# An antibody at a surface of arginines and loops

An arginine sat in a loop of the target, a calcium-binding protein from Thermoleptolyngbya oregonensis, offering both a positive charge and a long stem to pack against. Our binder was an antibody Fv, numbered sequentially along each chain.

The target sequence: MVGGPGDDVLRGGPGRDTFHLNAPGQGIDQINDFTPGVDRLRIAASDFENFQSAGPLQANRFAVGVAARTPLHRIIYNPLNGDLLYDANGSGDGVGAVQIAILPRNLSLSHSDILVM

The starting design: VH: DVQLQESGPSLVKPSQTLSLTCSVTGDSVTSKSWSWIRKFPGNRLEYMGFVVQSGKVVYNPSLKSRISITRDTSKNQYYLDLNSVTTEDTATYYCANNEGDYWGQGTLVTVSA VL: DIVLTQSPATLSVTPGNSVSLSCRASQSVEFELHWYQQKSHESPRLLIKYASTRASGIPSRFSGSGSGTDFTLSINSVETEDFGMYFCQQDEDLPKTFGGGTKLEIK

A model of the two together, with the target as the first chain:
């Protein structure tokens, strides 16, 4: 699933769906259904600063909560409101975090649901 | 440390239901996604299906009308039921987590009259 | 279904020599290609995940490469405990599928 630039609303069908996320600042897609462990989020490493090489998102790069808690955190999922944030410097200050998508609330989202390409 | 152990019958008659249990120790059955895989004579592996943390189940379409995967959080187990078996279902059955880091020892099930 | 074709079916090697095992997918699986070893009377053991990342505890003589449709598992300086079956497995699309396997045997 690719929404293109701008804010899009995306909905997966049955089976496995893959949602390609926009670069920071290129719009905030709303994904209305997502099944952790089945569906995939994909991000392009070239679109992000201080990111890992291609592969599944490393566990130390992912945080569940309102903000990064370590200098290594890069992707933050807030289950209370569904926000997916990118933070180029982690727990430094909150000024660097940028929203890149809206997901459903209360997902059991894990680092392995996110593939860096 | 996570450990998986299959249990169930080693012999099932054609047309019956094959029922297997995977016992999980060292982790909660709700903390990971869990799979059933089988290996046929001749070294062919088939991914049968899996249950994700939320309890949603994904089946191999080739088995969809015959297969059921369920779990019991109080016993920390998940289960395979395969209905209407034939001799072609003779295989070694494995439980594993979806990432493939942890596997049971496997249990040979023979379907024979 | 994505078909994974492994070659050769059987590979005979003298311990100490190096080998490469091939896996070709019927359509792109990007990098969601994993390698397993299965020795006689054992369960499958994850060796390489996501084409090139060694799983925990896997010796450095095992390495993986490739993306898209063509993948290689390399074993540098084969040891006697390495003989057995090797399977590739894709997780890009459902159902998850395995290749037919390569048997690595002593020459």
């Amino acid at each position: 699933m690719v929404g293109g630039p701008g804010d899009d609303v995306l909905r997966g069908g049955p089976g496995r769906d893959t949602f390609h996320l926009n670069a920071p600042g290129q719009g905030i897609d709303q994904i209305n259904d997502f099944t952790p462990g089945v569906d995939r989020l994909r991000i392009a490493a070239s679109d992000f600063e201080n990111f890992q090489s291609a592969g599944p998102l490393q566990a130390n790069r992912f945080a569940v909560g309102v903000a990064a808690r370590t200098p290594l955190h890069r992707i933050i999922y807030n289950p209370l409101n569904g926000d997916l944030l990118y933070d180029a410097n982690g727990s430094g200050d909150g000024v660097g975090a940028v929203q890149i998508a809206i997901l459903p609330r209360n997902l059991s989202l894990s680092h392995s649901d996110i593939l860096v390409m | 440390d996570v450990q998986l152990q299959e249990s169930g019958p080693s012999l099932v008659k054609p047309s019956q239901t094959l029922s297997l249990t995977c016992s999980v120790t060292g982790d909660s059955v709700t903390s990971k996604s869990w799979s059933w895989i089988r290996k046929f004579p001749g070294n062919r592996l088939e991914y049968m299906g899996f249950v994700v943390q939320s309890g949603k189940v994904v089946y191999n379409p080739s088995l969809k009308s015959r297969i059921s995967i369920t779990r019991d959080t109080s016993k920390n187990q998940y289960y395979l039921d395969l209905n209407s078996v034939t001799t072609e279902d003779t295989a070694t059955y494995y439980c594993a987590n979806n990432e493939g880091d942890y596997w049971g020892q496997g249990t040979l099930v023979t379907v024979s009259a | 279904d994505i078909v994974l074709t492994q070659s050769p079916a059987t590979l005979s090697v003298t311990p100490g020599n190096s080998v490469s095992l091939s896996c070709r997918a019927s359509q792109s699986v990007e990098f969601e290609l994993h390698w397993y070893q299965q020795k006689s009377h054992e369960s499958p053991r994850l060796l390489i995940k996501y084409a090139s990342t060694r799983a925990s505890g896997i010796p450095s003589r095992f390495s993986g490469s490739g993306s898209g449709t063509d993948f290689t598992l390399s074993i540098n300086s084969v040891e006697t405990e390495d003989f057995g079956m090797y399977f590739c497995q894709q997780d890009e699309d459902l159902p998850k599928t395995f290749g037919g396997g390569t048997k690595l045997e002593i020459k």

Structures were modelled, and computation rather than measurement decided whether each change helped binding, hurt it or left it alone.

That arginine was target Arg16, and Arg40 and Arg42 lay on a strand. Light-chain Glu30, Glu32, Asp91 and Glu92 formed salt bridges with this trio, while the heavy chain rested on target Gly37 and Val38. Each step modified the incumbent, the best design so far.

## The acidic light-chain loops

In the first step, heavy-chain p.Ser33Leu + p.Val52Tyr + light-chain p.Glu30Gln gave a far poorer predicted binder. Heavy-chain Val52 had touched target Gly37, and light-chain Glu30 had paired with target Arg42. Added bulk or lost charge may have mattered, but no reliable pose emerged.

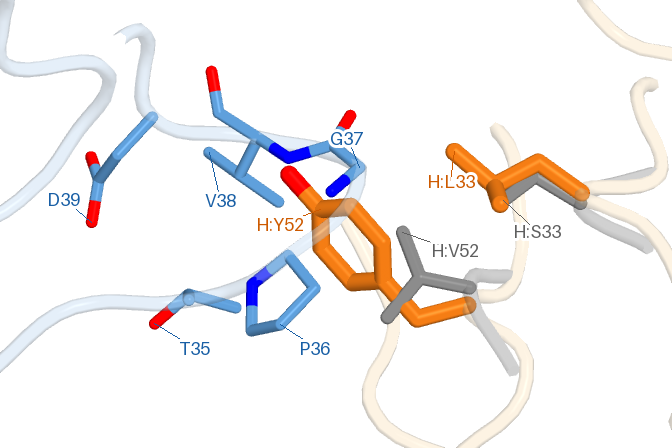
Heavy-chain p.Val52Tyr + p.Ser33Leu, overlaid on the earlier pose near target Gly37 and Val38, with old side chains gray, new ones orange and target residues blue. Only one of the repeated predictions is pictured each time, with dashes for its possible hydrogen bonds; only those that persist from model to model count as bonds in the text.

Light-chain p.Glu32Pro + p.Tyr50Arg + p.Asp93Asn scored far below the incumbent, again without a trustworthy pose. Glu32 had bridged target Arg40 and Arg42, and Tyr50 had lain against target Pro56. Removing acids and adding an arginine plausibly suited this positive surface badly.

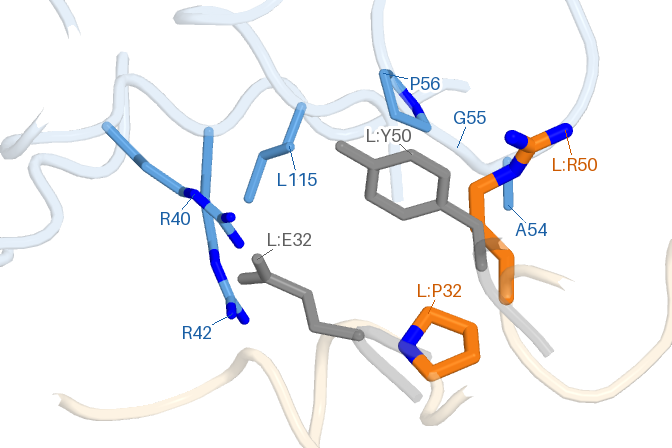
Light-chain p.Tyr50Arg + p.Glu32Pro with target Arg40, Arg42 and Pro56.

Heavy-chain p.Val52Ala + light-chain p.Asp91Pro + p.Glu92Asp was expected to reduce affinity sharply. Light-chain Asp91 had engaged target Arg16 and Arg40; proline lacks its charge and constrains the backbone. The variant could not be placed confidently, leaving the cause uncertain.

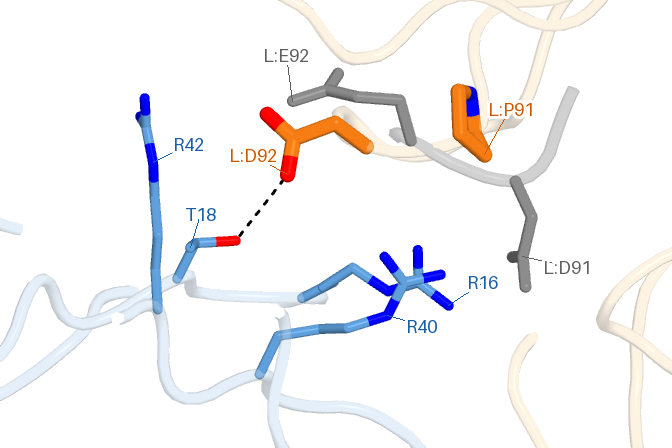
Light-chain p.Asp91Pro + p.Glu92Asp with target Arg16, Arg40 and Arg42.

With light-chain p.Glu30Asp alone, predicted binding was essentially unchanged. The shorter acid kept the salt bridge to target Arg42 but left Met117, suggesting that this packing mattered little.

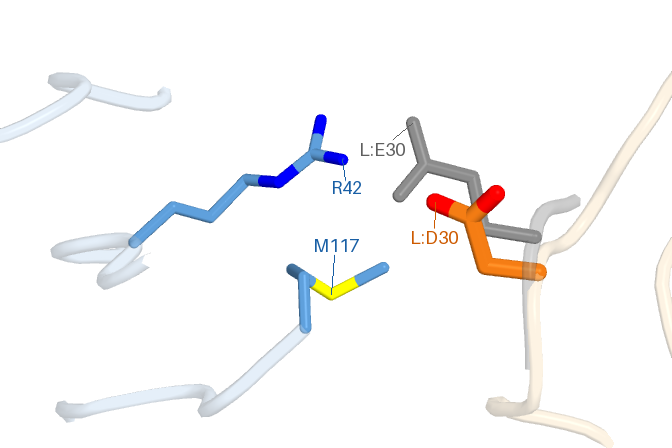
Light-chain p.Glu30Asp with target Arg42 and Met117.

## The hydrophobic patch and the glycine loop

Heavy-chain p.Phe50Ile + light-chain p.Phe31Leu + p.Asp93Tyr was predicted to impair binding severely. Heavy-chain Phe50 had covered target Val38, and light-chain Phe31 target Gly55, Leu115 and Met117. Both rings went at once, and no dependable pose remained to explain the loss.

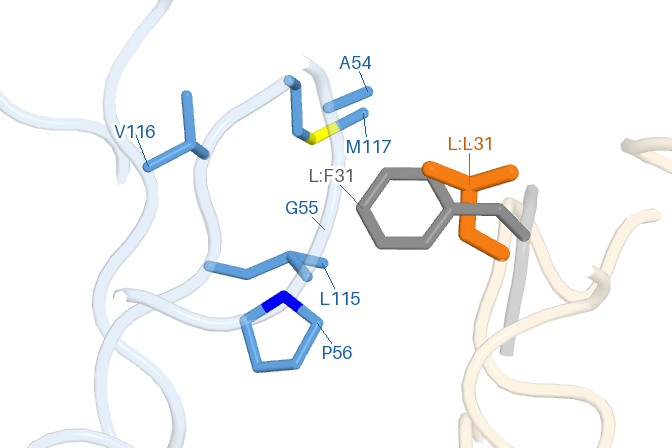
Light-chain p.Phe31Leu with target Gly55, Leu115 and Met117.

Heavy-chain p.Val52His + light-chain p.Phe31Ile + p.Glu92His produced a better predicted binder, which became the incumbent. The pose shifted. Heavy-chain His52 packed on target Pro36 and Gly37 and hydrogen-bonded to Asp113, something valine's side chain cannot do, while heavy-chain Gln53 bonded to target Ser110.

Light-chain Ile31 retained only target Met117, and position 92 surrendered its salt bridge to target Arg42. The new polar contacts may have outweighed those losses, although no replacement was tested alone.

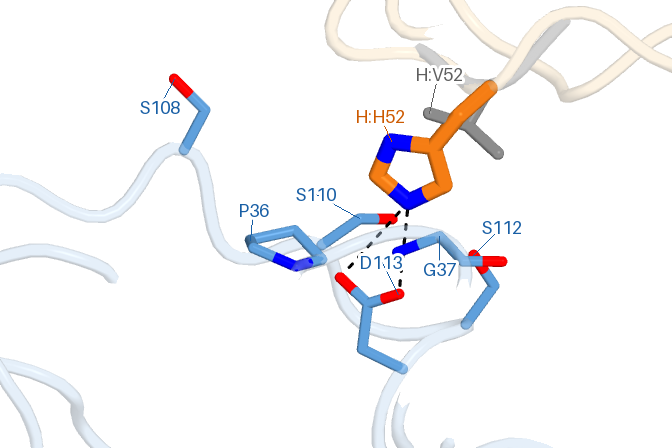
Heavy-chain p.Val52His near target Pro36, Gly37 and Asp113, with the old binder overlaid on the new pose.

Heavy-chain p.Ser33Gln + light-chain p.Glu30Asp + p.Leu94Arg scored about level with the new incumbent. Heavy-chain Gln33 hydrogen-bonded to target Ser112, and light-chain Asp30 held target Arg42. Light-chain Arg94 bonded to the backbone of target Gly37 and Val38 but brought positive charge near Arg16, so gains and costs may have cancelled.

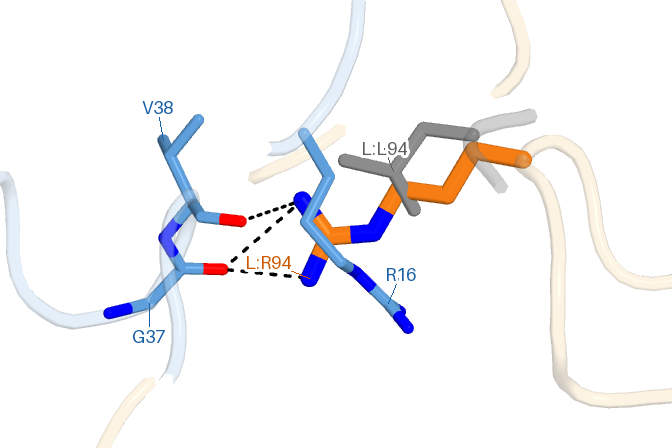
Light-chain p.Leu94Arg with target Arg16, Gly37 and Val38.

Predicted binding was greatly reduced by heavy-chain p.His52Leu + p.Ser54Leu + light-chain p.Asp91Trp. The pose moved, and the heavy-chain hydrogen bonds to target Asp113 and Ser110 disappeared. Fresh packing, by heavy-chain Leu54 on target Ser108 and light-chain Trp91 on target Arg16, apparently could not compensate.

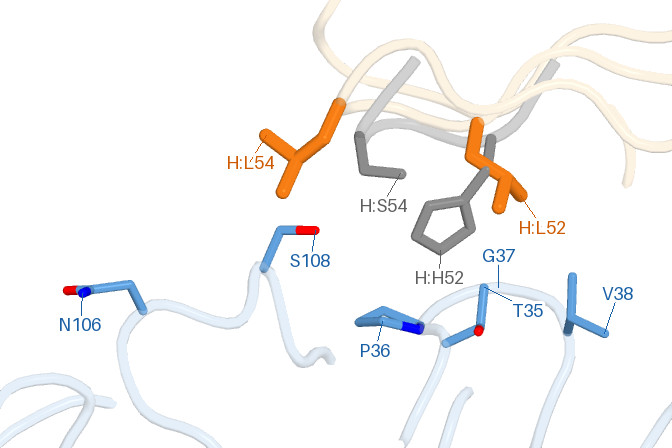
Heavy-chain p.His52Leu + p.Ser54Leu near target Gly37, Val38 and Ser108, with the old binder overlaid on the new pose.

## Target Arg16 and the short helix

Heavy-chain p.Ser54Thr + light-chain p.Asp91Phe + p.Leu94Gly scored far below the incumbent and yielded no credible pose. Light-chain Asp91 had made backbone hydrogen bonds with target Arg16 and Arg40, and light-chain Leu94 had packed on target Arg16 and Val38. Losing both an acid and a packing side chain may have undermined that region.

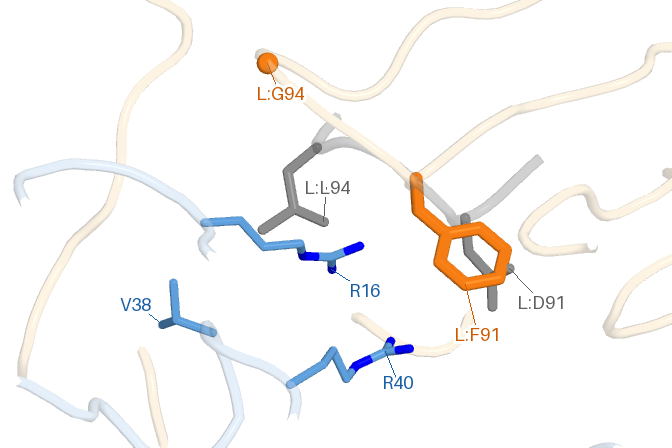
Light-chain p.Asp91Phe + p.Leu94Gly with target Arg16, Val38 and Arg40.

On its own, heavy-chain p.Ser33Gln was predicted to improve binding and was carried forward. Serine had only grazed target Ser112, in the helix, whereas the longer glutamine hydrogen-bonded to it. This suggested that its light-chain companions in the seventh step had together masked a benefit.

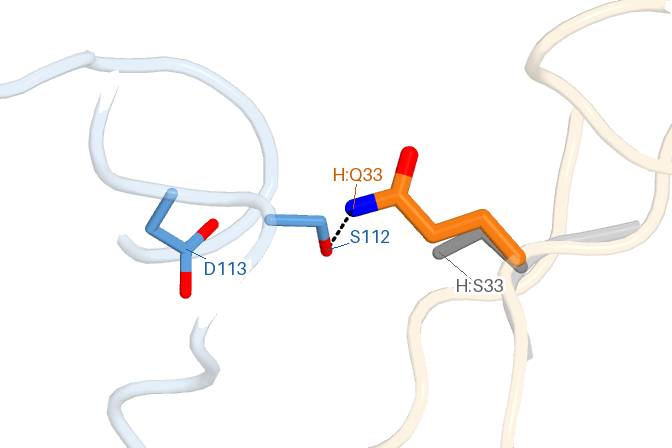
Heavy-chain p.Ser33Gln with target Ser112 and Asp113.

Light-chain p.Asp91Trp, also alone, made a poorer predicted binder. The backbone hydrogen bond to target Arg16 survived, and the ring added packing. The likely cost was replacing a small acid with a bulky neutral group beside arginines.

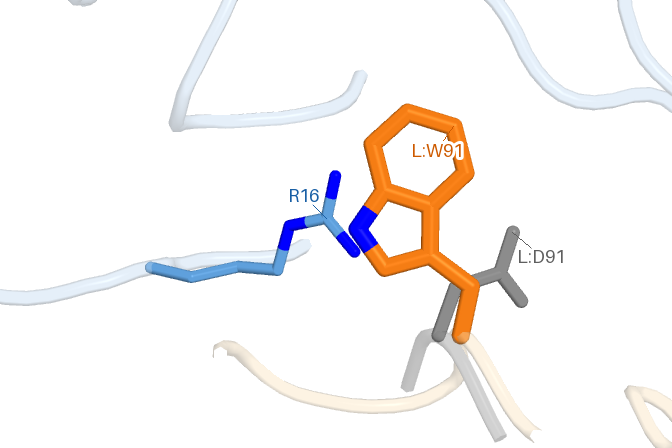
Light-chain p.Asp91Trp with target Arg16.

## The aromatic positions and the rim

Heavy-chain p.Phe50Leu left predicted binding about the same. Leucine lost the ring's contact with target Gly37, while heavy-chain Val58 picked up target Val38. The ring seemed dispensable in this pose.

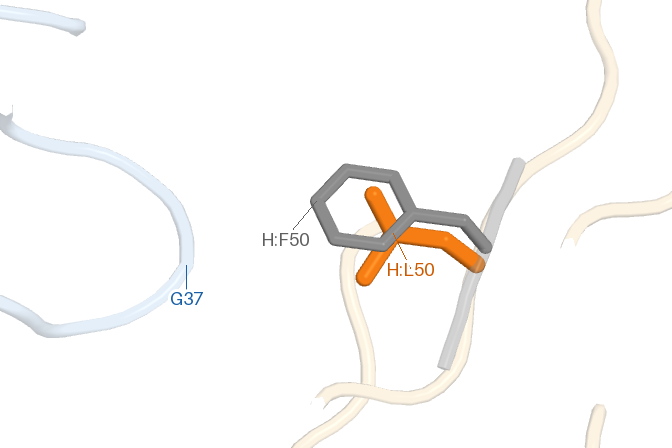
Heavy-chain p.Phe50Leu with target Gly37.

Heavy-chain p.Gln33Asn + light-chain p.Tyr50Met + p.Leu94Gln likewise scored alongside the incumbent. Heavy-chain Asn33 preserved an amide's hydrogen bond to target Ser112, although heavy-chain Gln53 lost its own. Light-chain Met50 traded target Pro56 for Met117, and light-chain Gln94 still lay on target Arg16, so much of the chemistry survived.

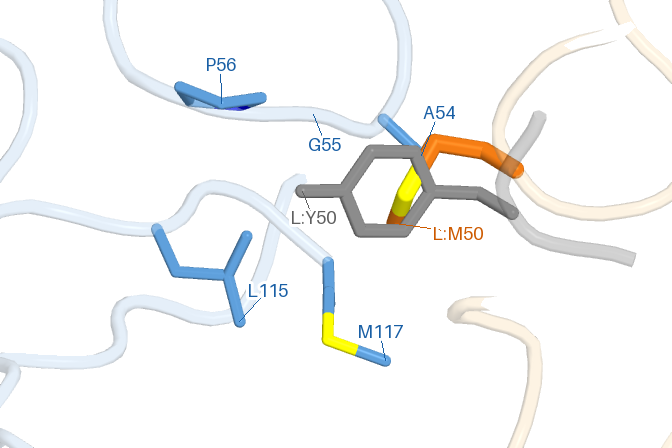
Light-chain p.Tyr50Met with target Ala54, Gly55, Pro56 and Met117.

Heavy-chain p.Phe50Trp + light-chain p.Glu32His + p.Leu94Phe was expected to reduce affinity greatly. Light-chain Glu32 had paired with target Arg40, and the other positions gained bulk near target Gly37 and Val38. Lost charge or crowding could have been responsible; the pose was too uncertain to tell.

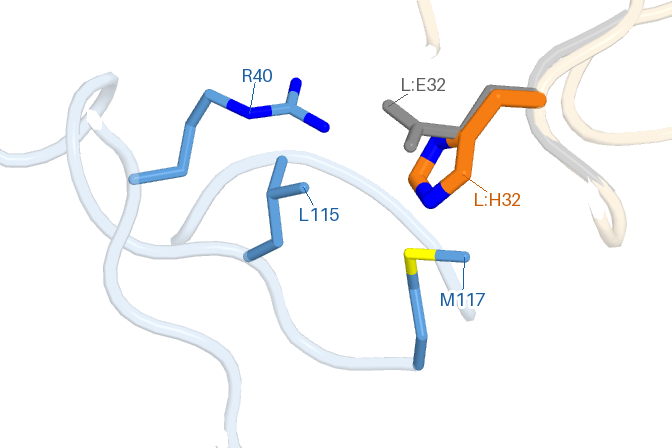
Light-chain p.Glu32His, overlaid on the earlier pose near target Arg40, Leu115 and Met117.

Predicted binding held steady with heavy-chain p.Ser54Gly. Both residues merely brushed target Ser108, so the hydroxyl probably contributed little.

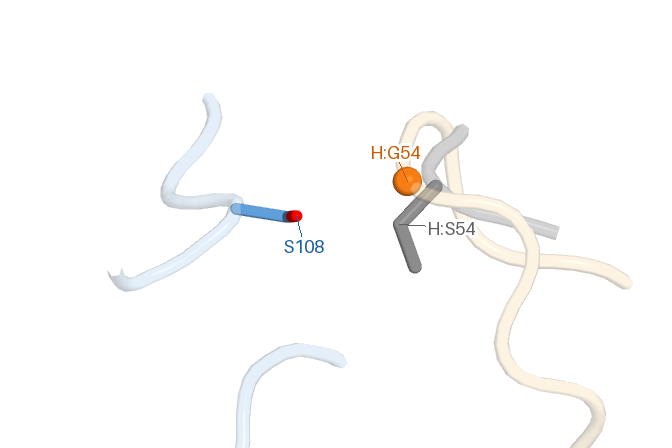
Heavy-chain p.Ser54Gly with target Ser108.

## Around target Arg16, Gly37 and Ser112

Light-chain p.Asp91Leu + p.Asp93Glu + p.Leu94Asn scored below the incumbent. Leu91 kept the backbone hydrogen bond to target Arg16 but lacked charge, Glu93 remained peripheral, and Asn94 gave up packing on target Arg16 and Val38. Either loss could have contributed.

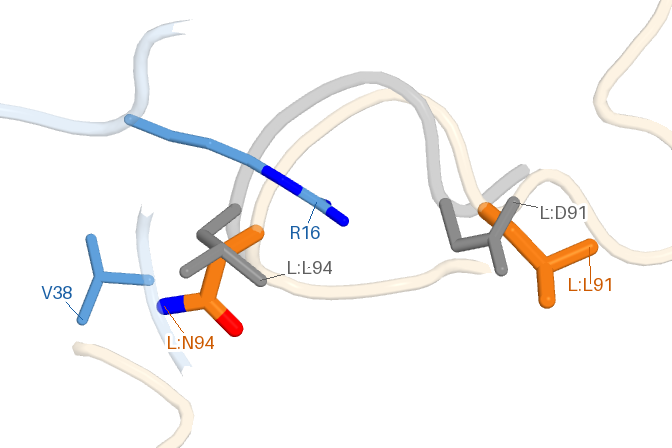
Light-chain p.Asp91Leu + p.Leu94Asn with target Arg16 and Val38.

Heavy-chain p.Phe50Lys + p.Val57Pro + light-chain p.Leu94Arg was expected to enhance affinity and became the incumbent. Heavy-chain Lys50 kept phenylalanine's packing on target Gly37 and added a hydrogen bond to its backbone, which glycine leaves accessible. Heavy-chain Val58 settled on the same loop.

Heavy-chain Pro57 made no lasting contact, though it may have stiffened its own loop. Light-chain Arg94 packed on target Arg16 despite their like charges. Credit could not be divided among the replacements.

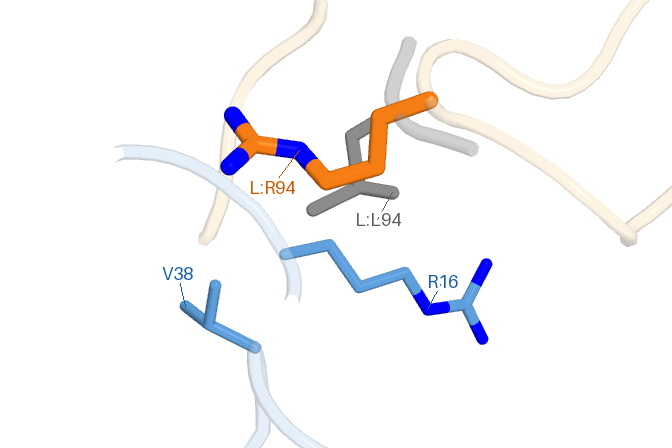
Light-chain p.Leu94Arg with target Arg16 and Val38.

Heavy-chain p.Gln33Ile was predicted to impair binding. Both side chains packed on target Ser112, but heavy-chain Lys50 and Val58 lost their packing on target Gly37. The branched, nonpolar isoleucine may have fitted this polar spot less well and disturbed its neighbours.

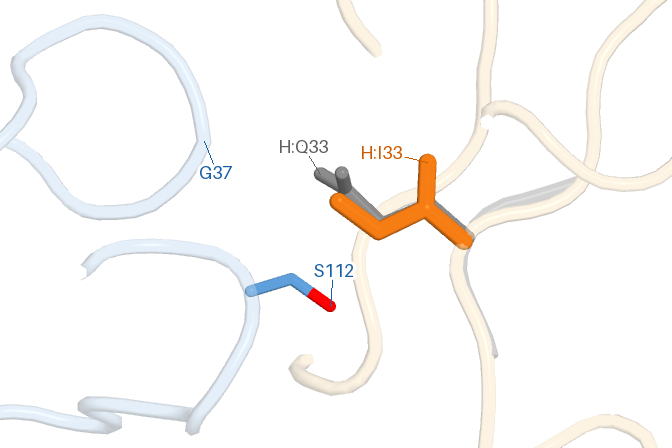
Heavy-chain p.Gln33Ile with target Gly37 and Ser112.

## The interface as a whole

The best design carried heavy-chain p.Ser33Gln + p.Phe50Lys + p.Val52His + p.Val57Pro + light-chain p.Phe31Ile + p.Glu92His + p.Leu94Arg. It was a far better predicted binder than the start, with a confidently modelled interface.

Its sequence: VH: DVQLQESGPSLVKPSQTLSLTCSVTGDSVTSKQWSWIRKFPGNRLEYMGKVHQSGKPVYNPSLKSRISITRDTSKNQYYLDLNSVTTEDTATYYCANNEGDYWGQGTLVTVSA VL: DIVLTQSPATLSVTPGNSVSLSCRASQSVEIELHWYQQKSHESPRLLIKYASTRASGIPSRFSGSGSGTDFTLSINSVETEDFGMYFCQQDHDRPKTFGGGTKLEIK

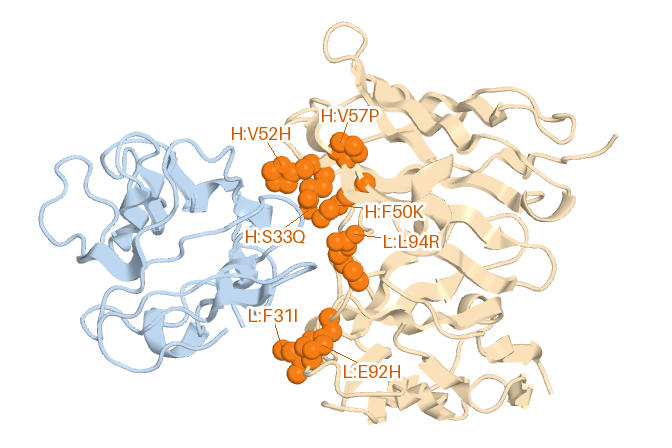
The final complex, with the target pale blue, the binder pale orange and side chains differing from the start as orange spheres.

On the light chain, the predictions favored acids facing the target's arginines: Asp91 at Arg16, Glu32 at Arg40, and either acid at position 30 for Arg42. The acid at 92 could be given up. Light-chain Ile31 and Tyr50 supplied nonpolar packing around target Met117, Leu115 and Pro56, and a long side chain at light-chain 94 lay along target Arg16.

On the heavy chain, they favored polar side chains with reach: an amide at 33 by target Ser112, His52 for target Asp113, Gln53 for target Ser110 and Ser112, and Lys50 for the backbone of target Gly37, supported by Val58 packing. Only Gln33 showed its benefit in isolation.

The predictions argued against nonpolar replacements at light-chain 91 or heavy-chain 33 and, from combined changes only, against removing light-chain Glu32 or putting leucine in place of heavy-chain His52. Extra hydrophobic contact did not make up for a well-placed charge or polar group.